# Mutational analysis of a minibinder for a Chloracidobacterium adenylate cyclase

The target was the class 2 (thermophilic) adenylate cyclase from Chloracidobacterium.

Target sequence: MSHVEAEIKLAGETFDELYQRLIAAGCTLELVTPRHFEDNWLFDTPTRSLLASRQALRVRLRDDLPQATLTHKGPPARTAGNEAKGQQEQGRQAKVREEIELTVSDGRALMRLLERLGFEKVFRYQKFRTTYRLTHPTGLTLWAMFDETPIGWFLELEGDETTLERLVAQLGLGPGDYLTDAYPRLQAERCRAAGRPLEDMTFTLLTGNGR

Starting binder sequence: DAALEELIRFAYNELIGYAYGDDEEDQDFVEELLRLIMELEENPERREEIRRRIRRLIYRHRRRVGEPLNERQLRILLRGATGGDEDPDDFFRR

Predicted complex (target, then binder):
């Protein structure tokens, strides 16, 4: 059987705080992708048929690459062996979603094509990302992505579920100490707490271009 | 019907944040609400029947929807489902 891939987010106040927590846990970090800007657009039909069927369609633009990424995520599936465990247990195990990802030479043309086909932009979220290859003391590796976003700093850890669980425990963290929600949900919670309608998660304090 | 139109705009523009989480009950609510709205738009002659189904959906999930949504969003949901006939403050007093 293949190992299950998993992802968690840790909120932090600064890059250094998050970085030093990993170092203190005995991890080593090798820079793979320097800090770059990501501009993400979610697409759906006018009647939100993708949302209604638990699908996602995203175009990601990066300032360090000429290509864009088109990603489709299918609805979650689960194994029959997890049905007796209840809702909380299901939420802590990685859910399997089919994912189709394409590199596209012209992301803005792709977005125009999607709009001509009847899709529309339904949510936008921006961040700066720096990616490291993390080596755990056991010798296994994870991806460590440091995200600077309009709603704060986050560290995403992605990789083998067993290795990830060990690292979380070494950090002194339980399941209530980290997040599994995607950025659109985190932004929605912020807007909810402030009593406002849902707004895009964009950098607006710096001339409106997210820098 | 202005209240229903506002509910439809809310569903199309704000439910995405509610649905992008790991909670299956939240996802079930979003899926069913959007299906009812599509059915409503396709069948305007069945407006009152479909409105009653939306109301039942909201009541089934009220403890859930009361937590992830703010008061403004909850008032939009309730006014659309009830035509303004129900006091939102009474809805959440249980």
């Amino acid at each position: 059987m293949s190992h299950v891939e998993a992802e968690i987010k840790l909120a932090g106040e600064t890059f250094d705080e998050l970085y030093q927590r990993l170092i203190a846990a005995g991890c080593t970090l090798e820079l793979v992708t320097p800090r770059h800007f990501e501009d993400n657009w979610l697409f759906d039909t006018p009647t939100r048929s993708l949302l209604a069927s638990r699908q996602a369609l995203r175009v990601r633009l990066r300032d360090d690459l000429p290509q864009a990424t088109l990603t489709h995520k299918g609805p979650p599936a689960r194994t029959a062996g997890n049905e007796a465990k209840g809702q909380q247990e299901q939420g802590r195990q990685a859910k399997v979603r089919e994912e189709i990802e394409l590199t596209v030479s012209d992301g803005r043309a792709l977005m125009r094509l999607l709009e001509r086909l009847g899709f529309e932009k339904v949510f936008r979220y921006q961040k700066f990302r720096t990616t490291y290859r993390l080596t755990h003391p056991t010798g296994l590796t994870l991806w460590a992505m440091f995200d600077e976003t309009p709603i704060g700093w986050f560290l995403e850890l992605e990789g083998d579920e067993t290795t990830l669980e060990r690292l979380v425990a070494q950090l002194g963290l339980g399941p209530g100490d980290y997040l599994t929600d995607a950025y659109p949900r985190l932004q929605a919670e912020r807007c909810r707490a402030a009593g406002r309608p849902l707004e895009d998660m964009t950098f607006t304090l710096l001339t409106g271009n997210g820098r | 019907d202005a209240a229903l139109e506002e509910l439809i705009r809310f569903a199309y523009n704000e439910l995405i944040g509610y649905a992008y989480g790991d909670d299956e009950e939240d996802q079930d609510f979003v899926e069913e609400l959007l299906r009812l709205i599509m059915e409503l738009e396709e069948n305007p002659e069945r407006r009152e029947e479909i409105r009653r189904r939306i109301r039942r959906l909201i009541y089934r999930h009220r403890r859930r929807v009361g937590e992830p949504l703010n008061e403004r969003q909850l008032r939009i949901l309730l006014r659309g489902a009830t035509g303004g006939d129900e006091d939102p403050d009474d809805f959440f007093r249980r």

Every structure and binding effect described here was predicted by computation, and none was measured.

## 1. Y12R

Here Y12R, in helix 1 of the binder, raised predicted binding over the starting design. Like the tyrosine, the arginine lay against target T47 and R48 and kept a backbone hydrogen bond to R48. Elsewhere, binder M38 gained contact with target T47, while binder N70 lost its contacts with target G195 and R196. These shifts did not clearly explain the gain. The mutant became the template, the best design so far, on which subsequent mutations were made and against which they were judged.

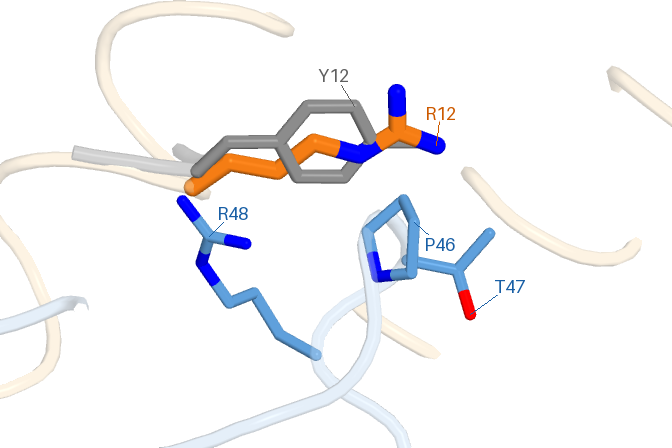
Y12R beside target P46, T47 and R48, with the old side chain in gray, the new one in orange and target residues in blue. The close-ups each come from a single predicted structure, whose polar contacts are dashed; the text goes by what most predictions agree on, which may be fewer bonds.

## 2. D22E/V30F

For the D22E/V30F mutant, modelled binding to the target deteriorated sharply. In the loop after helix 1, binder D22 had hydrogen-bonded to target T180, close to the like charge of D181. The longer glutamate instead rested against T180 and made a backbone hydrogen bond to D181. In helix 2, binder V30 had touched target L51, whereas the bulkier phenylalanine found no stable partner. Either mutation could have been responsible, and neither was kept.

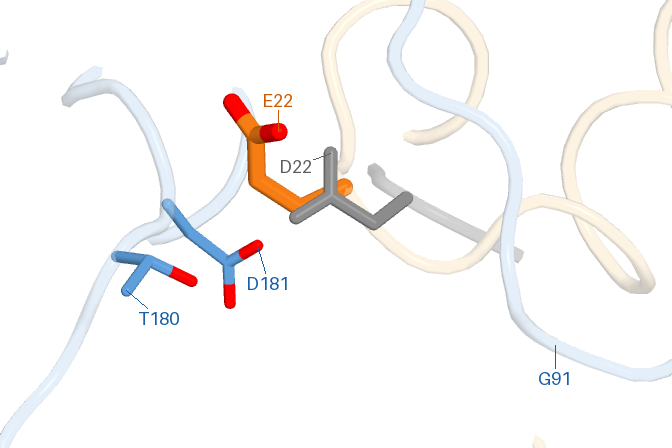
D22E with target G91, T180 and D181.

## 3. R12V

With R12V in place, predicted binding fell steeply. Binder R12 had lain along target T47 and R48, but the valine mutant could not be placed reliably on the target. A short, branched side chain may have covered this target loop poorly, and valine is also less favorable in a helix. The template retained arginine.

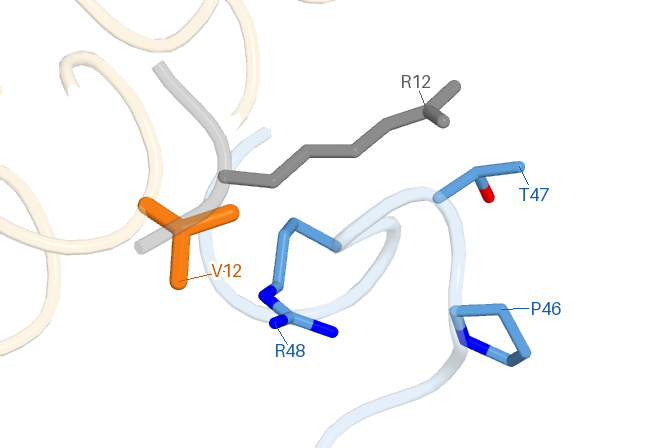
R12V laid onto the template's pose, beside target P46, T47 and R48.

## 4. E14R/E24D

Here E14R/E24D greatly lowered computed binding. In the template, binder E14 in helix 1 had rested against target P197 and L198, and binder E24 in helix 2 had formed salt bridges with target R54 and K95. The mutant adopted no well-defined binding mode. Reversing the first charge or shortening the reach of the second could have disrupted these contacts, but this mutant could not separate the effects. Both mutations were discarded.

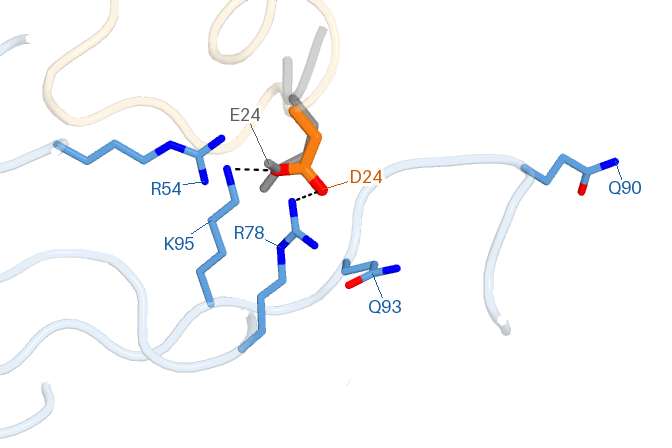
E24D with target R54, R78, Q90, Q93 and K95.

## 5. R12Y/G17E

For the R12Y/G17E mutant, binding was predicted to deteriorate severely, and no dependable arrangement of the complex emerged. R12Y merely restored the starting residue, which had supported a defined interface, so G17E was the likelier main cause. Binder G17, in helix 1, had grazed target P184, R185, A188 and L198. A long, charged side chain probably could not fit where the two proteins approached so closely. The template was unchanged.

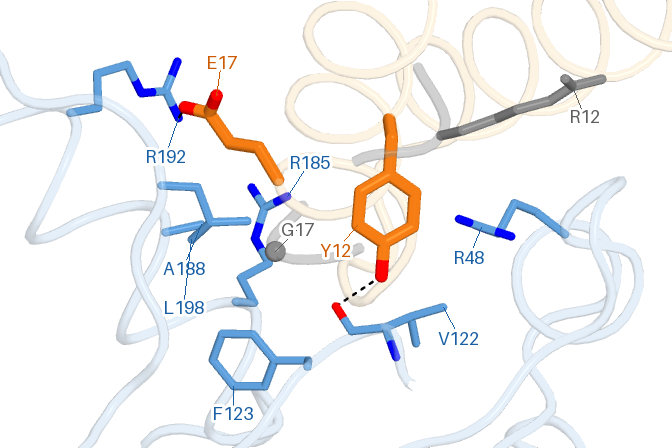
R12Y/G17E with target R48, V122, F123, R185, A188, R192 and L198.

## 6. Q27Y

With Q27Y in place, modelled binding stayed level. Binder Q27, in helix 2, had both leaned against target R54 and hydrogen-bonded to it. The tyrosine lost the hydrogen bond but remained against R54 and also reached target R78. Aromatic rings often stack well with arginine, so the broader contact may have offset the lost bond. The mutation was not carried forward.

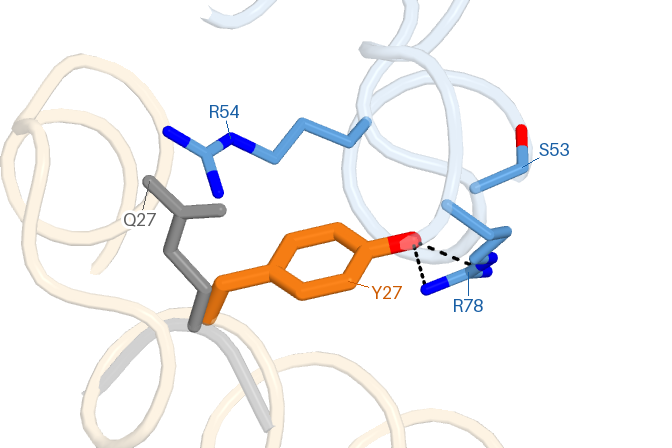
Q27Y with target S53, R54 and R78.

## 7. R12L

Here R12L lowered predicted binding by a wide margin. The contacts of binder R12 with target T47 and R48 gave way to a complex of uncertain geometry. Because leucine suits helices well, poor helix formation could not explain both this result and that of valine. The site appeared to prefer a long side chain with a polar end, as in arginine or tyrosine, to a purely aliphatic one. Arginine was again retained.

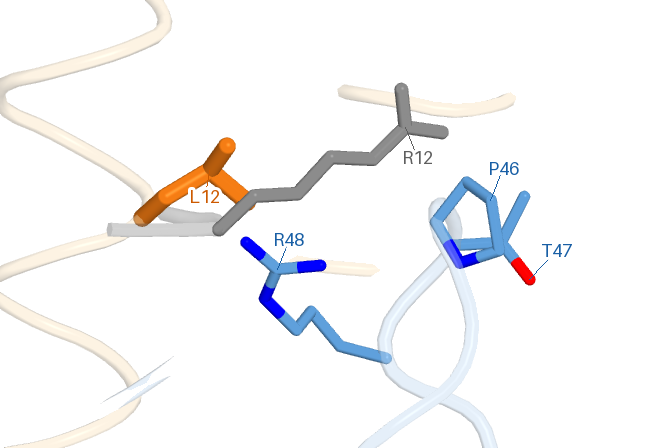
R12L with target P46, T47 and R48.

## 8. E14D

For the E14D mutant, computed binding to the target improved. The aspartate preserved the glutamate's contacts with target P197 and L198 and made a hydrogen bond to the L198 backbone, present in the starting design but absent from the template. The shorter side chain plausibly held its carboxylate in a better position for this bond. Nearby, the backbone hydrogen bond with target R185 passed from binder Y18 to G17, while binder D22 lost its bond to target T180 and binder V30 left target L51. This mutant, Y12R/E14D, became the template.

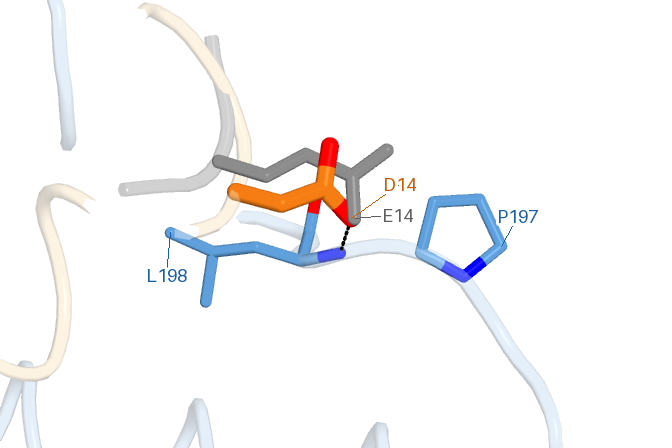
E14D with target P197 and L198.

## 9. E31A/P68T

With E31A/P68T in place, predicted binding rose. In helix 2, alanine gave up the salt bridge from binder E31 to target R54 but stayed against target A52 and R54. Binder Q27 gained a hydrogen bond to R54, and binder R35 settled against A52, suggesting that the smaller residue made room for its neighbors. In helix 3, threonine kept the proline's backbone hydrogen bond to target R192. Neither mutation could be credited alone, and both entered the template.

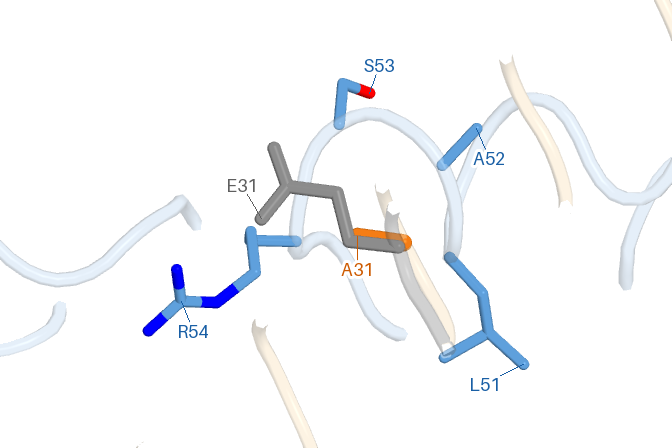
E31A with target L51, A52, S53 and R54.

## 10. G17A/R64H

Here G17A/R64H kept modelled binding steady. Alanine replaced the backbone hydrogen bond between binder G17 and target R185 with nonpolar contacts to target P184 and L198. In helix 3, binder R64 had stood near the like charge of R185, whereas histidine made no lasting contact. A methyl group thus seemed to fit at position 17 where glutamate had not, although opposing effects of the two mutations could have cancelled. Neither was adopted.

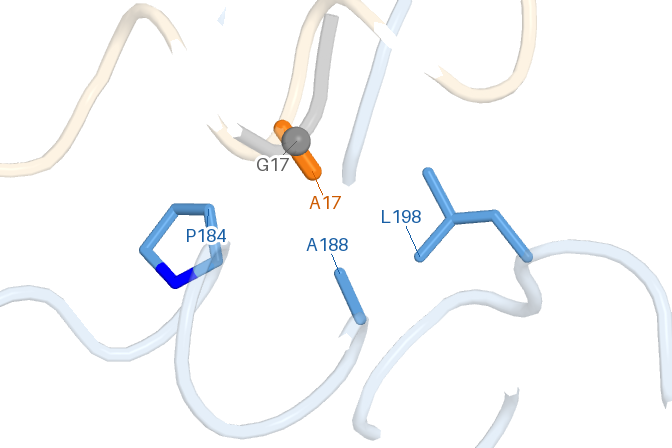
G17A with target P184, A188 and L198.

## 11. N70D

For the N70D mutant, binding was predicted to persist essentially unchanged. Binder N70, in the loop after helix 3, had touched target R192 and hydrogen-bonded to its backbone. Aspartate, which lacks the amide donor, kept the contact but lost the bond, and it formed no salt bridge despite its charge. Binder Q73 also came against R192, perhaps in compensation. The template kept asparagine.

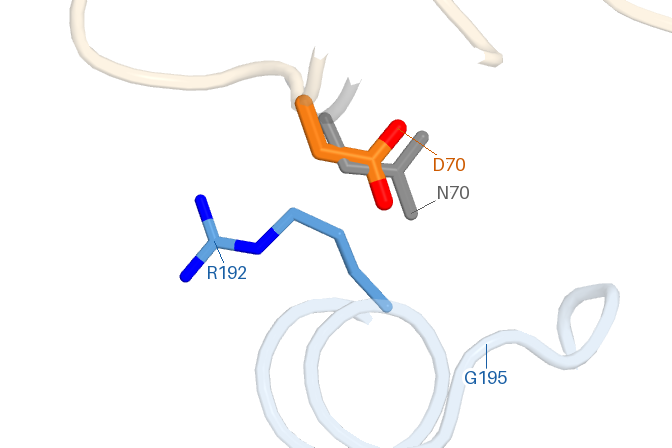
N70D with target R192 and G195.

## 12. N13W

With N13W in place, computed binding stayed about level. Binder N13, in helix 1, had hydrogen-bonded to target R48, whereas tryptophan only brushed target R48 and L198. The bond therefore appeared dispensable, and the large ring seemed to find no pocket to fill. The mutation was set aside.

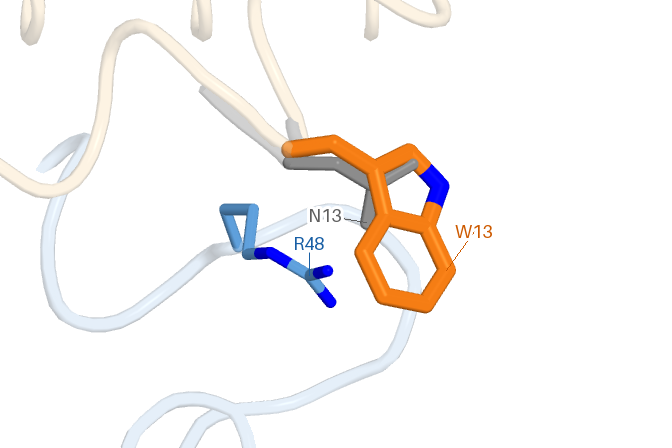
N13W with target R48.

## 13. M38A

Here M38A left predicted binding steady. Binder M38, in helix 2, had lain against target T47 and S49, and truncation to alanine removed these contacts. Methionine resting on small polar residues probably contributed little. The template remained as it was.

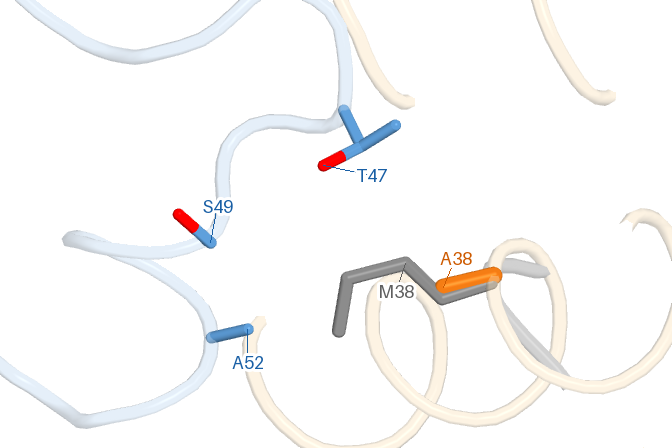
M38A with target T47, S49 and A52.

## 14. G21W

For the G21W mutant, modelled binding to the target remained much the same. Binder G21, in the loop after helix 1, had only skimmed target A182 and R185. Tryptophan reached across target L42, A56, K73, A182 and P184. Meanwhile, binder Q27 moved its hydrogen bond from target R54 to R97, and binder M38 lost contact with target T47. There was evidently room for a large ring, but the contacts did not establish why filling it brought no gain. Glycine was retained.

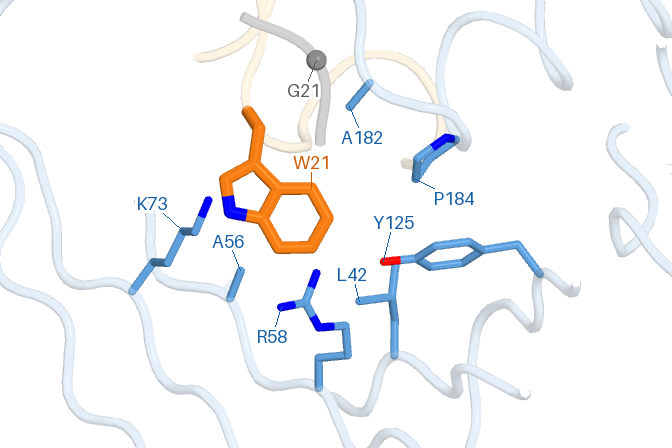
G21W with the old binder laid onto the new pose, among target L42, A56, R58, K73, Y125, A182 and P184.

## 15. E24D/D28E

With E24D/D28E in place, predicted binding held level. Binder E24 had rested against target K95 in this template, and aspartate formed salt bridges with target R54 and K95. Further along helix 2, binder position 28 paired with R54 whether it held aspartate or glutamate. This basic patch seemed to accept either length of acid, which pointed to E14R as the likelier cause of the loss in mutant 4, although the backgrounds differed. The pair was not kept.

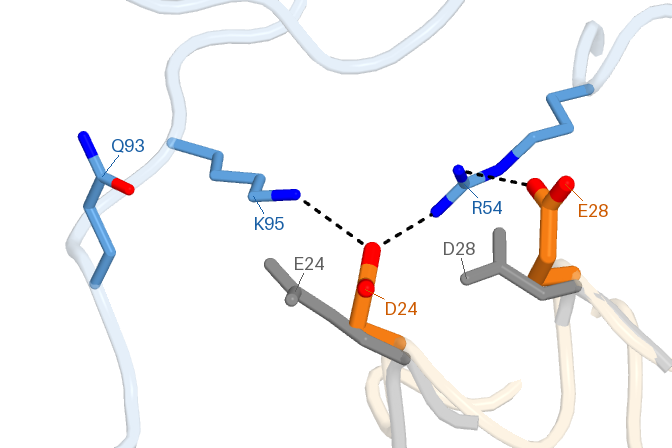
E24D/D28E with target R54, Q93 and K95.

## 16. A31S/T68E

Here A31S/T68E kept computed binding steady. Serine sat against target A52 and R54 as alanine had. Glutamate at binder position 68 preserved the backbone hydrogen bond to target R192, as proline and threonine had, and added a salt bridge with target R185. That bridge may have been worth little, or may have been offset by the serine. Neither mutation was carried forward.

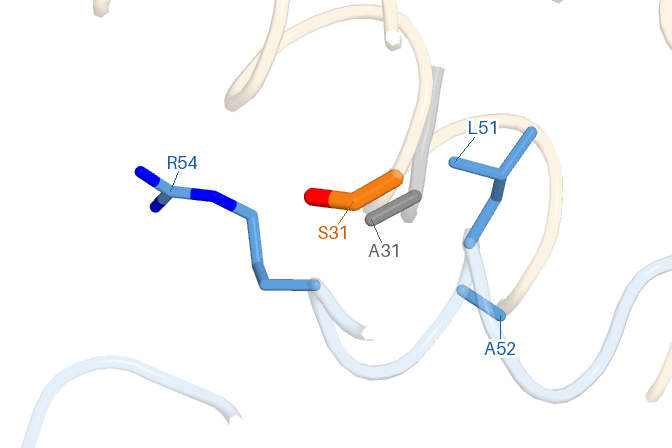
A31S with target L51, A52 and R54.

## 17. L34Y

For the L34Y mutant, binding was expected to persist largely unchanged. In helix 2, tyrosine covered target R48, L51 and A52 as leucine had, while binder M38 lost contact with target T47. The patch apparently accepted either an aliphatic or an aromatic surface, and leucine stayed in the template.

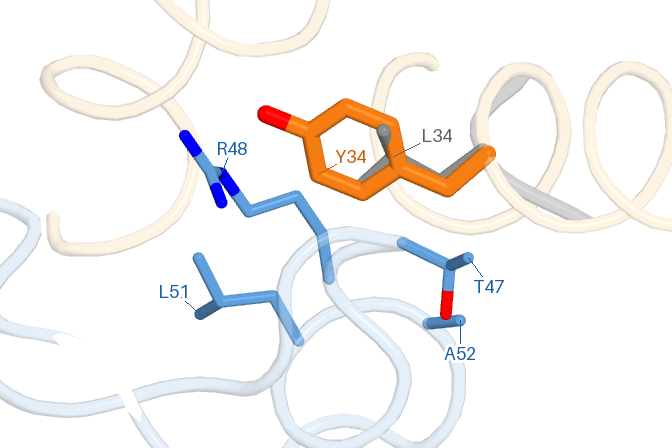
L34Y with target T47, R48, L51 and A52.

## The best design and the preferences of the target

The best design overall was mutant 9, which carried Y12R/E14D/E31A/P68T and was predicted to bind far better than the starting design, with a confidently modelled interface.

Final binder sequence: DAALEELIRFARNDLIGYAYGDDEEDQDFVAELLRLIMELEENPERREEIRRRIRRLIYRHRRRVGETLNERQLRILLRGATGGDEDPDDFFRR

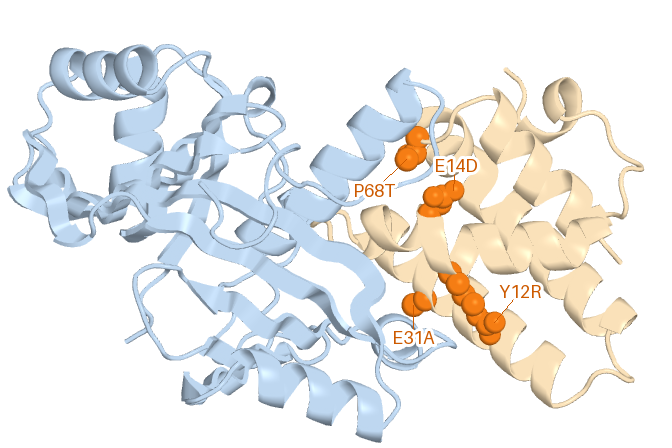
The whole final complex, with the target in pale blue, the binder in pale orange and the side chains that differ from the start as orange spheres.

The predictions favored a binder with a nonpolar center, in which I16, A19, Y20 and L34 gathered around target L51, although only position 34 among these was varied. The clearest preferences lay in binder helix 1: arginine at position 12 against target T47 and R48, aspartate at 14 to meet the backbone of target L198, and glycine or perhaps alanine at 17. In helix 2, the favored designs carried acids of either length at 24 and 28, facing target R54 and K95, and a small residue at 31, whose benefit was never separated from that of P68T. Binder D26 paired with target R185, while binder positions 68 and 70 engaged target R192 and tolerated substitution.

The predictions argued against valine or leucine at binder position 12, against the D22E/V30F combination, and probably against arginine at 14 and glutamate at 17. Larger aromatic side chains at 13, 21, 27 and 34 were tolerated but brought no computed gain in binding, even where they touched more of the target.